The target was an Smr domain-containing protein from Vibrio, possibly just one domain of it. The binding site spanned helices and neighboring strands, with a hydrophobic patch bordered by charged side chains.

Target sequence: MLLESIRAATYEPAIRFKTDVTEARQRVVDFAIAEVRKKAEQGETVTVLTLDHIVNARYRLVDWLRSYFIKEGFSFSVSSTPERVTVIIRW

Starting antibody Fv: VH: QVQLVQSGAEVKKPGSSVKVSCKASGGSFSIYFIHWVRQAPGQGLEWIGRILPDDGTTNYNQKFKGRATITADKSTSTAYMELSSLRSEDTAVYYCAREGLIIPPTFAYWGQGTLVTVSS VL: QIQLTQSPSSLSASVGDRVTITCSASSSVNSIYWYQQKPGKAPKAWIYYASNLASGVPSRFSGSGSGTDYTLTISSLQPEDFATYYCQQHYNSLITFGGGTKVEIK

Predicted starting complex, target first:
């Protein structure tokens, strides 16, 4: 039991970070799909999403979104300002 | 399913400090900025600052720099806001709110609010 | 810091009226967010990116604007719309709220 406890403490930070990365990426893809669907149902062919620079840099959210939407056949472009990262998804 | 539950109302004397807690449940805590916003009686909303619990990154409204301290405890999924050198104009309801990962700074989840009364 | 000025600070209107409230920024902002708050309650997200309704917001609400001037419009006021409406912006990791517009029944 002591060895298991020591090993858990040793690896827990890295495991927790990977879990956080996985959840953050899943949440942003799910949100983006919902927004694309909402805009499409309104007759639009574009949506604009923004992310905070800090969370994007920490979890590489824009890169993950790009990979998903390019693979699905969407147009995907990115614009950055000091305040935020803006993603434009077109169909 | 996501809930933010804040600590109870407080009555404080001028010159003292208050520390309000905000416990999150129903999802990940570390990946979302937690914001603090206050509202004096009959007044509007005033932003105090925010924290990302994952790495402790904070940003403050300049008005509160030097008096406000925002912290988070990942093990208890709890954010804190401490305000020092209290004055009567600090009497307000203090809210915590969670920022979404997309379309910041949209605050979809808010705590119930904590009334802090500062009186002599 | 960017300041947001809302007008009017309060208004009285009848059920069925069209009401418009404005939010003016001291310098150009990328977008404005709107919140609805009822007495004793926390604010609710209402409009994002100036013109997009949050989930569950009735279609009688609309938002518009760009640059420094933004509006929230209610096309036909209903009893449940009596509340205070706040605009908000985000610039350089800082957040500013407008002073609020209280909408009351006449």
């Amino acid at each position: 039991m002591l060895l298991e406890s020591i090993r858990a403490a040793t690896y827990e930070p890295a495991i927790r970070f990977k879990t956080d990365v996985t959840e953050a990426r899943q949440r942003v893809v799910d949100f983006a799909i919902a927004e694309v669907r909402k805009k499409a149902e309104q007759g639009e062919t574009v949506t604009v999403l923004t992310l905070d620079h800090i969370v994007n840099a920490r979890y590489r959210l824009v890169d993950w979104l790009r990979s998903y939407f390019i693979k699905e056949g969407f147009s995907f472009s990115v614009s950055s300002t000091p305040e935020r990262v803006t993603v434009i998804i077109r169909w | 399913q996501v809930q933010l539950v804040q600590s109870g109302a407080e009555v404080k004397k001028p010159g003292s400090s208050v520390k309000v807690s905000c416990k999150a449940s129903g999802g990940s805590f570390s990946i979302y900025f937690i914001h603090w916003v206050r509202q004096a009686p009959g007044q509007g909303l005033e932003w105090i600052g925010r924290i990302l619990p994952d790495d402790g990154t904070t940003n403050y409204n300049q008005k509160f720099k030097g008096r406000a301290t925002i912290t988070a405890d990942k093990s208890t999924s709890t954010a804190y806001m401490e305000l020092s050198s209290l004055r009567s104009e600090d009497t307000a309801v203090y809210y915590c709110a969670r920022e979404g990962l997309i379309i910041p700074p949209t605050f979809a989840y808010w705590g119930q609010g904590t009334l802090v009364t500062v009186s002599s | 810091q960017i300041q947001l000025t809302q007008s009017p600070s309060s208004l009285s209107a009848s059920v069925g009226d069209r009401v418009t409230i404005t939010c003016s920024a001291s310098s150009s902002v990328n977008s404005i967010y709107w919140y609805q708050q009822k007495p004793g309650k926390a604010p609710k997200a209402w409009i994002y990116y100036a013109s997009n309704l949050a989930s569950g917001v009735p279609s009688r609400f609309s938002g518009s604007g760009s640059g420094t001037d933004y509006t929230l419009t209610i096309s036909s006021l209903q009893p449940e719309d009596f509340a205070t409406y706040y605009c908000q912006q985000h610039y350089n990791s800082l957040i500013t709220f407008g002073g609020g517009t209280k909408v009351e029944i006449k």

All structures here were modeled, and every verdict on binding was predicted from them rather than measured. Antibody residues carry H: (heavy) or L: (light) and are numbered sequentially along each chain; unprefixed residues belong to the target.

In the starting model, CDR-H3 lay across Val28, Phe31, Leu49 and Leu51 and hydrogen-bonded to the backbone of Thr50. CDR-H1 met the helices, CDR-H2 formed salt bridges with Asp52 and Arg58, and the light chain hydrogen-bonded to Glu35, Lys38 and Lys39.

The first candidate, H:I31W + H:I103R, was a far poorer predicted binder than the start. H:Ile31 in CDR-H1 had nestled against Asp20, Glu23, Ala24 and Tyr59, while H:Ile103 in CDR-H3 had contacted Phe31 and the Thr50 backbone. The variant could not be placed reliably, and either substitution might have been responsible.

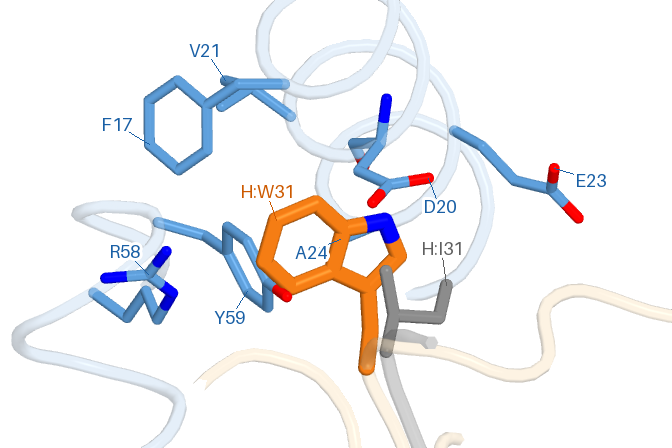
H:I31W overlaid on the earlier pose near Asp20, Glu23, Ala24 and Tyr59, with the old side chain gray, the new one orange and target residues blue. These views use one predicted model apiece and draw its polar contacts as dashes; the text counts only contacts that most of the models share.

With H:F33V, computed binding went down. The ring of H:Phe33 in CDR-H1 had covered Ile54 and Val55, whereas valine only grazed Asp52 and Val55. H:Leu52 also lost contact with Val55. Valine is hydrophobic too, but probably offered too little surface to replace the ring.

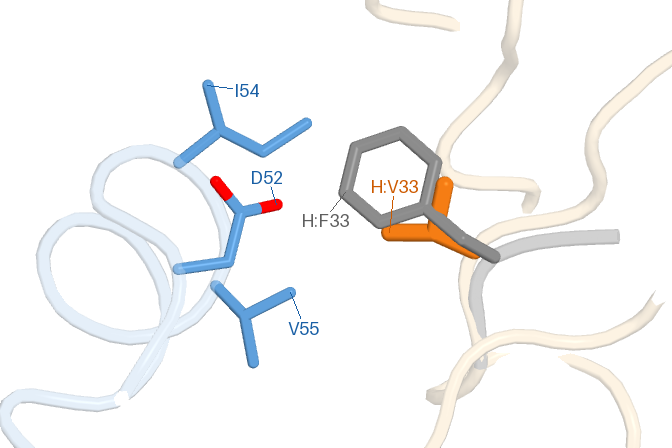
H:F33V beside Asp52, Ile54 and Val55.

L:N92G left computed binding about the same and was not kept. This CDR-L3 position exchanged a faint contact with Glu83 for a backbone hydrogen bond to Pro82, a reminder that a new bond need not bring a net gain.

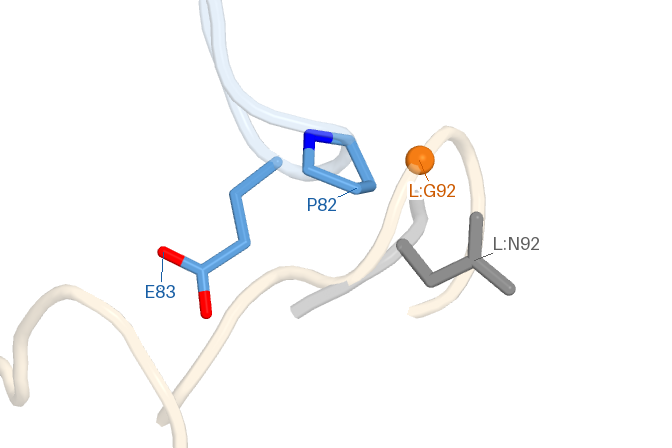
L:N92G beside Pro82 and Glu83.

H:I31L + H:P104R + L:N92Y sent computed binding sharply down. The original residues had touched the Ala24 region, the stretch from Thr50 to Asp52 and, faintly, Glu83, respectively. No dependable complex emerged, so the new contacts were unknown.

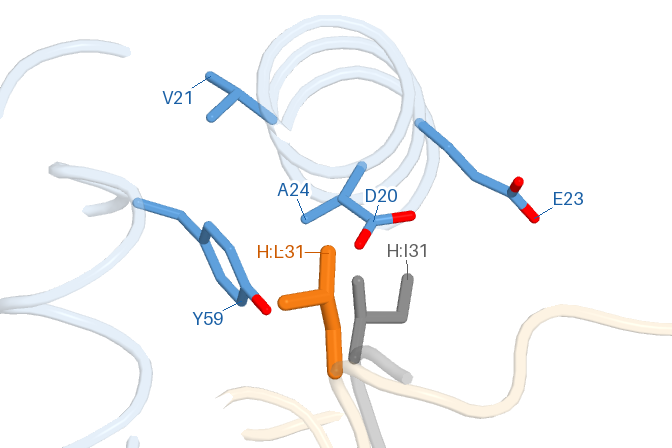
H:I31L overlaid on the earlier pose near Asp20, Ala24 and Tyr59.

H:I31W alone made a far poorer predicted binder. Again the antibody had no reliable placement, which suggests that the bulky indole did not fit where isoleucine had sat between Ala24 and Tyr59. This substitution was enough to account for the first candidate, leaving the effect of H:I103R unresolved.

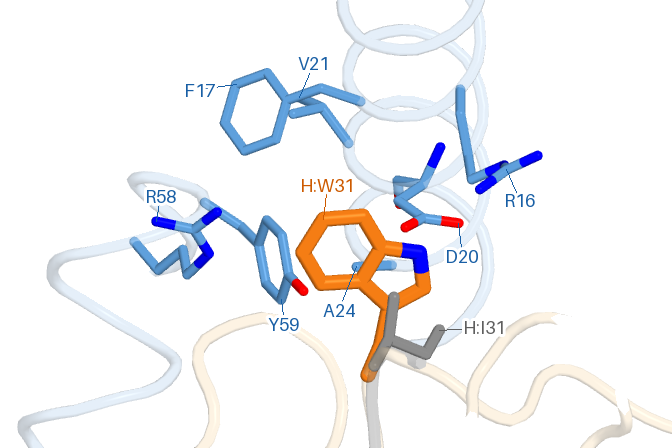
H:I31W overlaid on the earlier pose near Phe17, Asp20, Ala24 and Tyr59.

Computed binding went up with H:P104D + L:N30S. In CDR-H3, proline had rested on Thr50, Leu51 and Asp52, but aspartate only brushed Thr50. In CDR-L1, serine skimmed Arg84 as asparagine had. Elsewhere, H:Asp54 gained packing against Tyr59, while H:Leu52 lost Val55 and H:Leu101 lost Val28. These contacts did not explain the gain. The pair was carried forward in the best design so far.

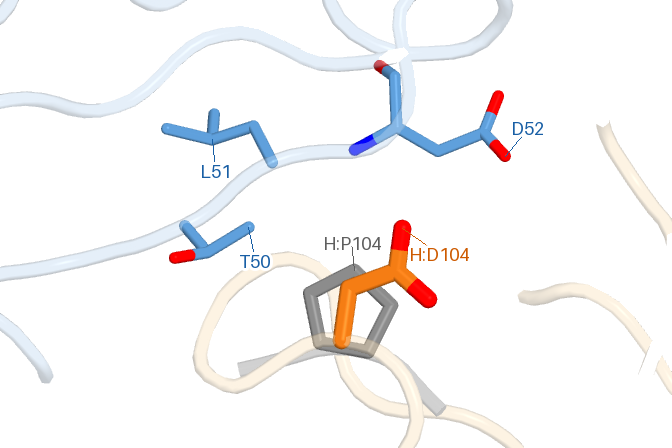
H:P104D beside Thr50, Leu51 and Asp52.

Against that design, H:I103F + H:D104I + L:S93G was a poorer predicted binder. H:Phe103 packed among Arg27, Val28, Phe31, Leu51 and Leu61, and H:Ile104 reached Phe31, while L:Gly93 gave up light contacts with Asp52 and Ile54. The antibody shifted, however: the backbone bond at H:103 moved from Thr50 to Asp52, and both H:Phe33 and H:Thr57 left Ile54. The added hydrophobic packing may have come at the cost of the loop's alignment.

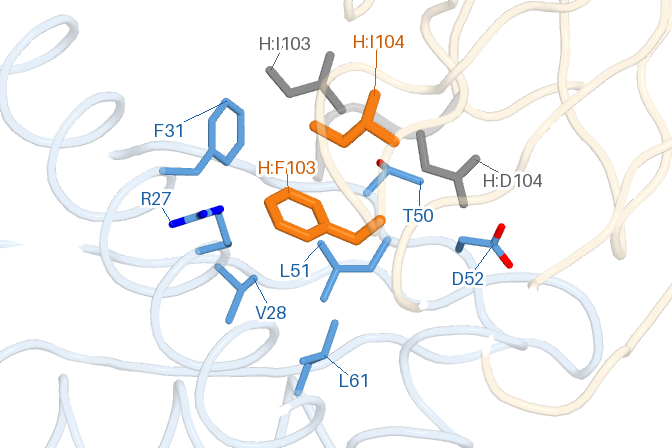
H:I103F + H:D104I near Val28, Phe31, Thr50 and Asp52, with the old binder overlaid on the new pose.

H:I103S gave a better predicted binder and was kept. Serine preserved isoleucine's backbone bond to Thr50, added a side-chain hydrogen bond to that residue's backbone, and fitted against Phe31 and Leu49. H:Leu52 and H:Leu101 recovered their lost contacts, and H:Glu99 formed a salt bridge with Arg84. A small hydroxyl side chain plausibly suited this spot because it could satisfy exposed backbone groups without crowding the strand.

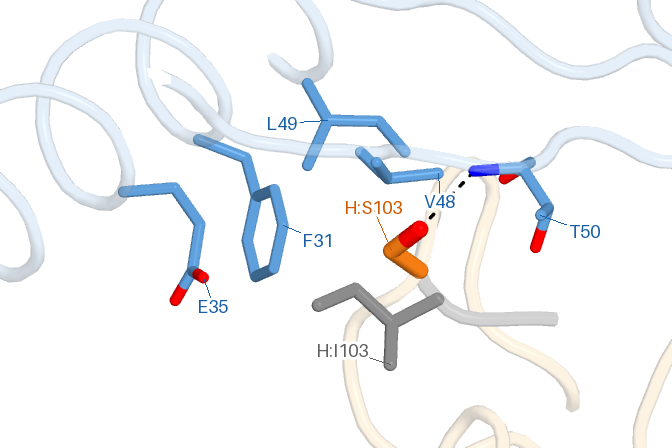
H:I103S beside Phe31, Leu49 and Thr50.

Computed binding fell steeply with H:F33M. Phenylalanine had lain on Ile54 and Val55, but methionine made no lasting contact with the target. Together with the valine result, this suggested a need for the ring's broad, rigid shape as well as its hydrophobicity.

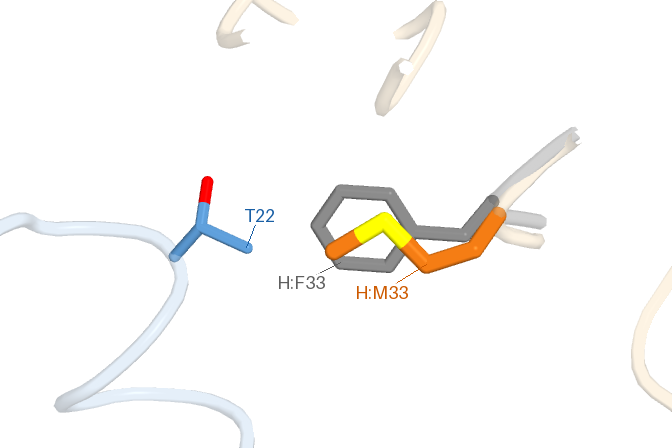
H:F33M and the target's Thr22, with the old binder overlaid on the new pose.

The candidate H:I31L + H:T57Y + L:Y91L was a far poorer predicted binder. Previously, H:Ile31 had occupied its helical niche, H:Thr57 in CDR-H2 had met Ile54, and L:Tyr91 in CDR-L3 had leaned on Pro82 and Glu83. The new complex was too uncertain to interpret. Leucine at H:31 had now accompanied two large losses, though never alone.

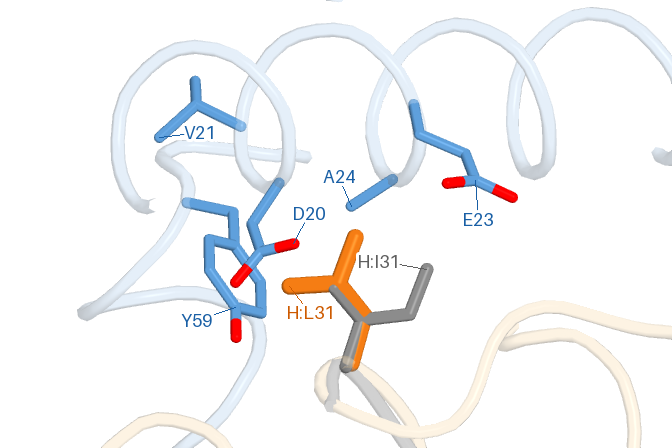
H:I31L overlaid on the earlier pose near Glu23, Ala24 and Tyr59.

With H:G100Q + H:I102G + H:F107L, all in CDR-H3, computed binding went up. H:Gln100 reached Phe31, where glycine had made no stable contact. H:Gly102 surrendered isoleucine's packing on Val28, Phe31, Leu49 and Leu51 but bonded backbone to backbone with Thr50, as H:Asp104 now did too. Neither residue at H:107 engaged the target. H:Glu99 lost both its Arg84 salt bridge and its unfavorable closeness to Asp52. Closer backbone pairing may have outweighed the lost packing, although no single substitution could be credited. All three entered the best design so far.

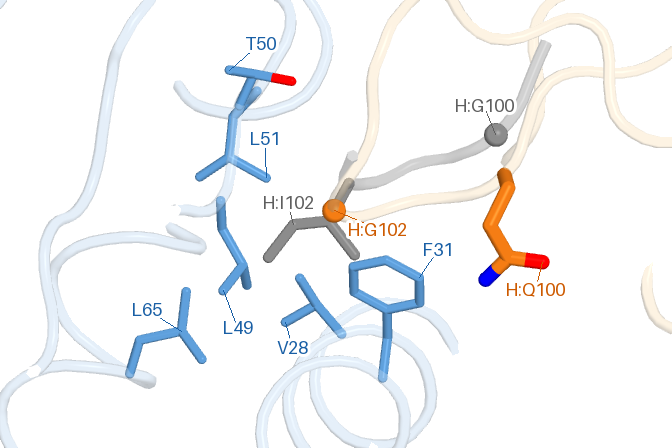
H:G100Q + H:I102G beside Val28, Phe31, Leu49, Thr50 and Leu51.

H:S30Y + H:S103I + L:Y91K produced a far poorer predicted binder. In CDR-H1, H:Tyr30 engaged Arg16 and Asp20, where serine had only skimmed Asp20 and Tyr59. However, H:Ile103 kept Phe31 without the Thr50 backbone bond, L:Lys91 scarcely reached Glu83, and L:Tyr48 lost Phe31. The result agreed with the earlier preference for serine at H:103 without isolating it.

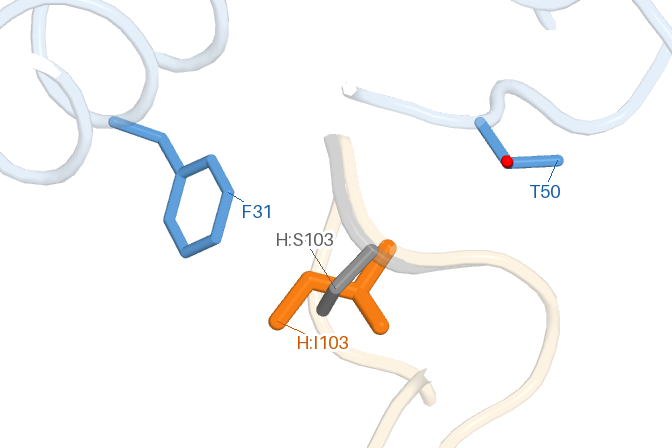
H:S103I beside Phe31 and Thr50.

For H:F33S + L:S30K + L:Y49T, computed binding went far down. H:Ser33 retained only a trace of the ring's contact with Asp52 and none with Ile54 or Val55. In CDR-L2, L:Thr49 merely brushed Thr50, where tyrosine had covered Val48 and Thr50. L:Lys30 traded a hydrogen bond to Arg84 for glancing contacts, and H:Asp104 came near the like-charged Asp52. Removing two aromatic surfaces was a likely contributor.

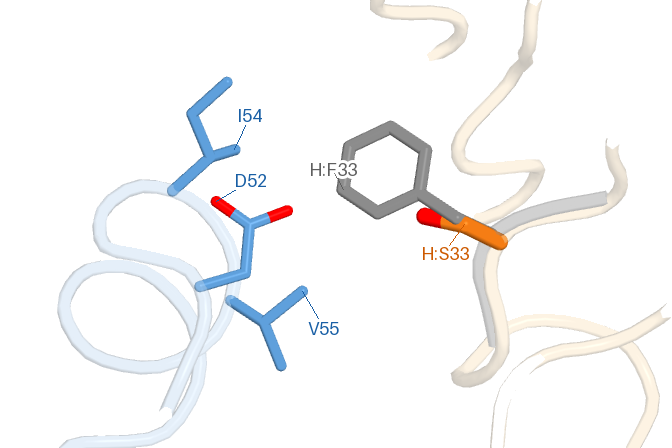
H:F33S beside Asp52, Ile54 and Val55.

H:G102A + H:D104Q + L:S30T was a poorer predicted binder. H:Ala102 added packing on Phe31 and Leu49, and the backbone bonds to Thr50 survived, but H:Gln104 lost Leu51. L:Thr30 hydrogen-bonded to Thr81 and Glu83 instead of Arg84. H:Leu101 also left Val28 and L:Tyr48 left Phe31, so the slightly larger side chains may have disturbed a close fit.

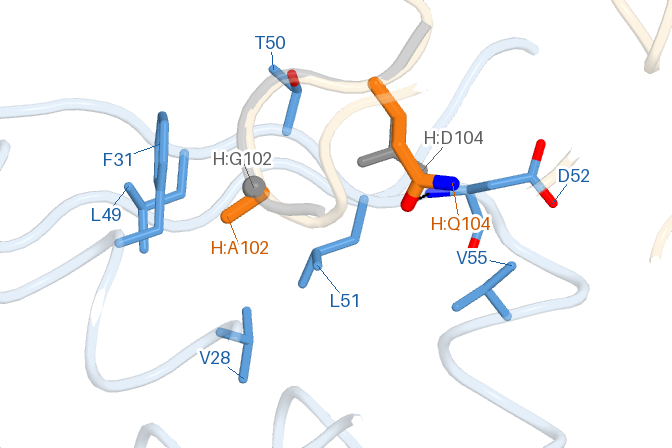
H:G102A + H:D104Q beside Phe31, Leu49, Thr50, Leu51 and Asp52.

Computed binding held about level with L:L53W + L:S93I, and the pair was not kept. L:Trp53 in CDR-L2 maintained leucine's backbone hydrogen bond to Lys38 and added contact with Gln42, while L:Ile93 grazed Ile54 just as serine had. Both side chains seemed peripheral.

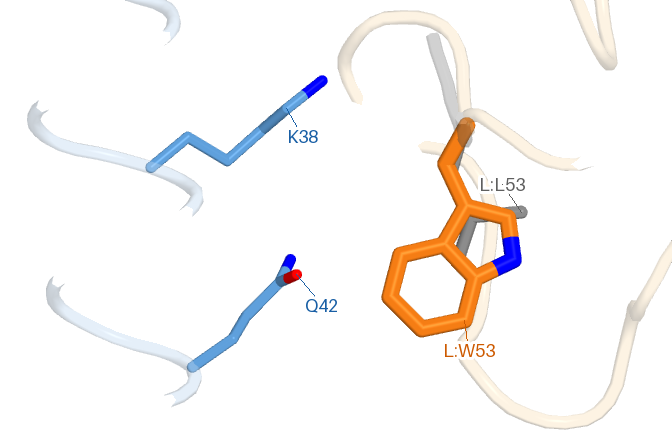
L:L53W beside Lys38 and Gln42.

The best design overall carried H:G100Q + H:I102G + H:I103S + H:P104D + H:F107L + L:N30S. It was a far better predicted binder than the start, with a confidently modeled interface.

Final sequence: VH: QVQLVQSGAEVKKPGSSVKVSCKASGGSFSIYFIHWVRQAPGQGLEWIGRILPDDGTTNYNQKFKGRATITADKSTSTAYMELSSLRSEDTAVYYCAREQLGSDPTLAYWGQGTLVTVSS VL: QIQLTQSPSSLSASVGDRVTITCSASSSVSSIYWYQQKPGKAPKAWIYYASNLASGVPSRFSGSGSGTDYTLTISSLQPEDFATYYCQQHYNSLITFGGGTKVEIK

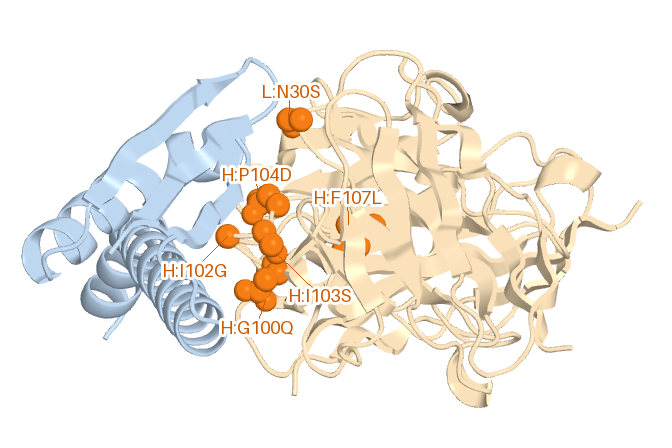
The final complex, with the target pale blue, the binder pale orange and side chains that differ from the start as orange spheres.

The predictions favored a CDR-H3 that paired its backbone with the target strand at Thr50, using small or polar residues: H:Gly102, H:Ser103 and H:Asp104. Of these, only the serine was tested alone. Beside them, H:Gln100 and H:Leu101 covered Phe31, Ala24 and Val28. On the helices, the models favored keeping isoleucine at H:31 and the phenylalanine ring at H:33.

Around that core, H:Arg50 paired with Asp52, H:Asp54 and H:Asp55 paired with Arg58, and L:Tyr48, L:Tyr49 and L:Tyr91 supplied aromatic packing, though none was probed individually. The predictions argued against tryptophan at H:31 and the nonaromatic residues tried at H:33. Less directly, they disfavored leucine at H:31 and extra bulk from H:102 to H:104, even where it added hydrophobic contact.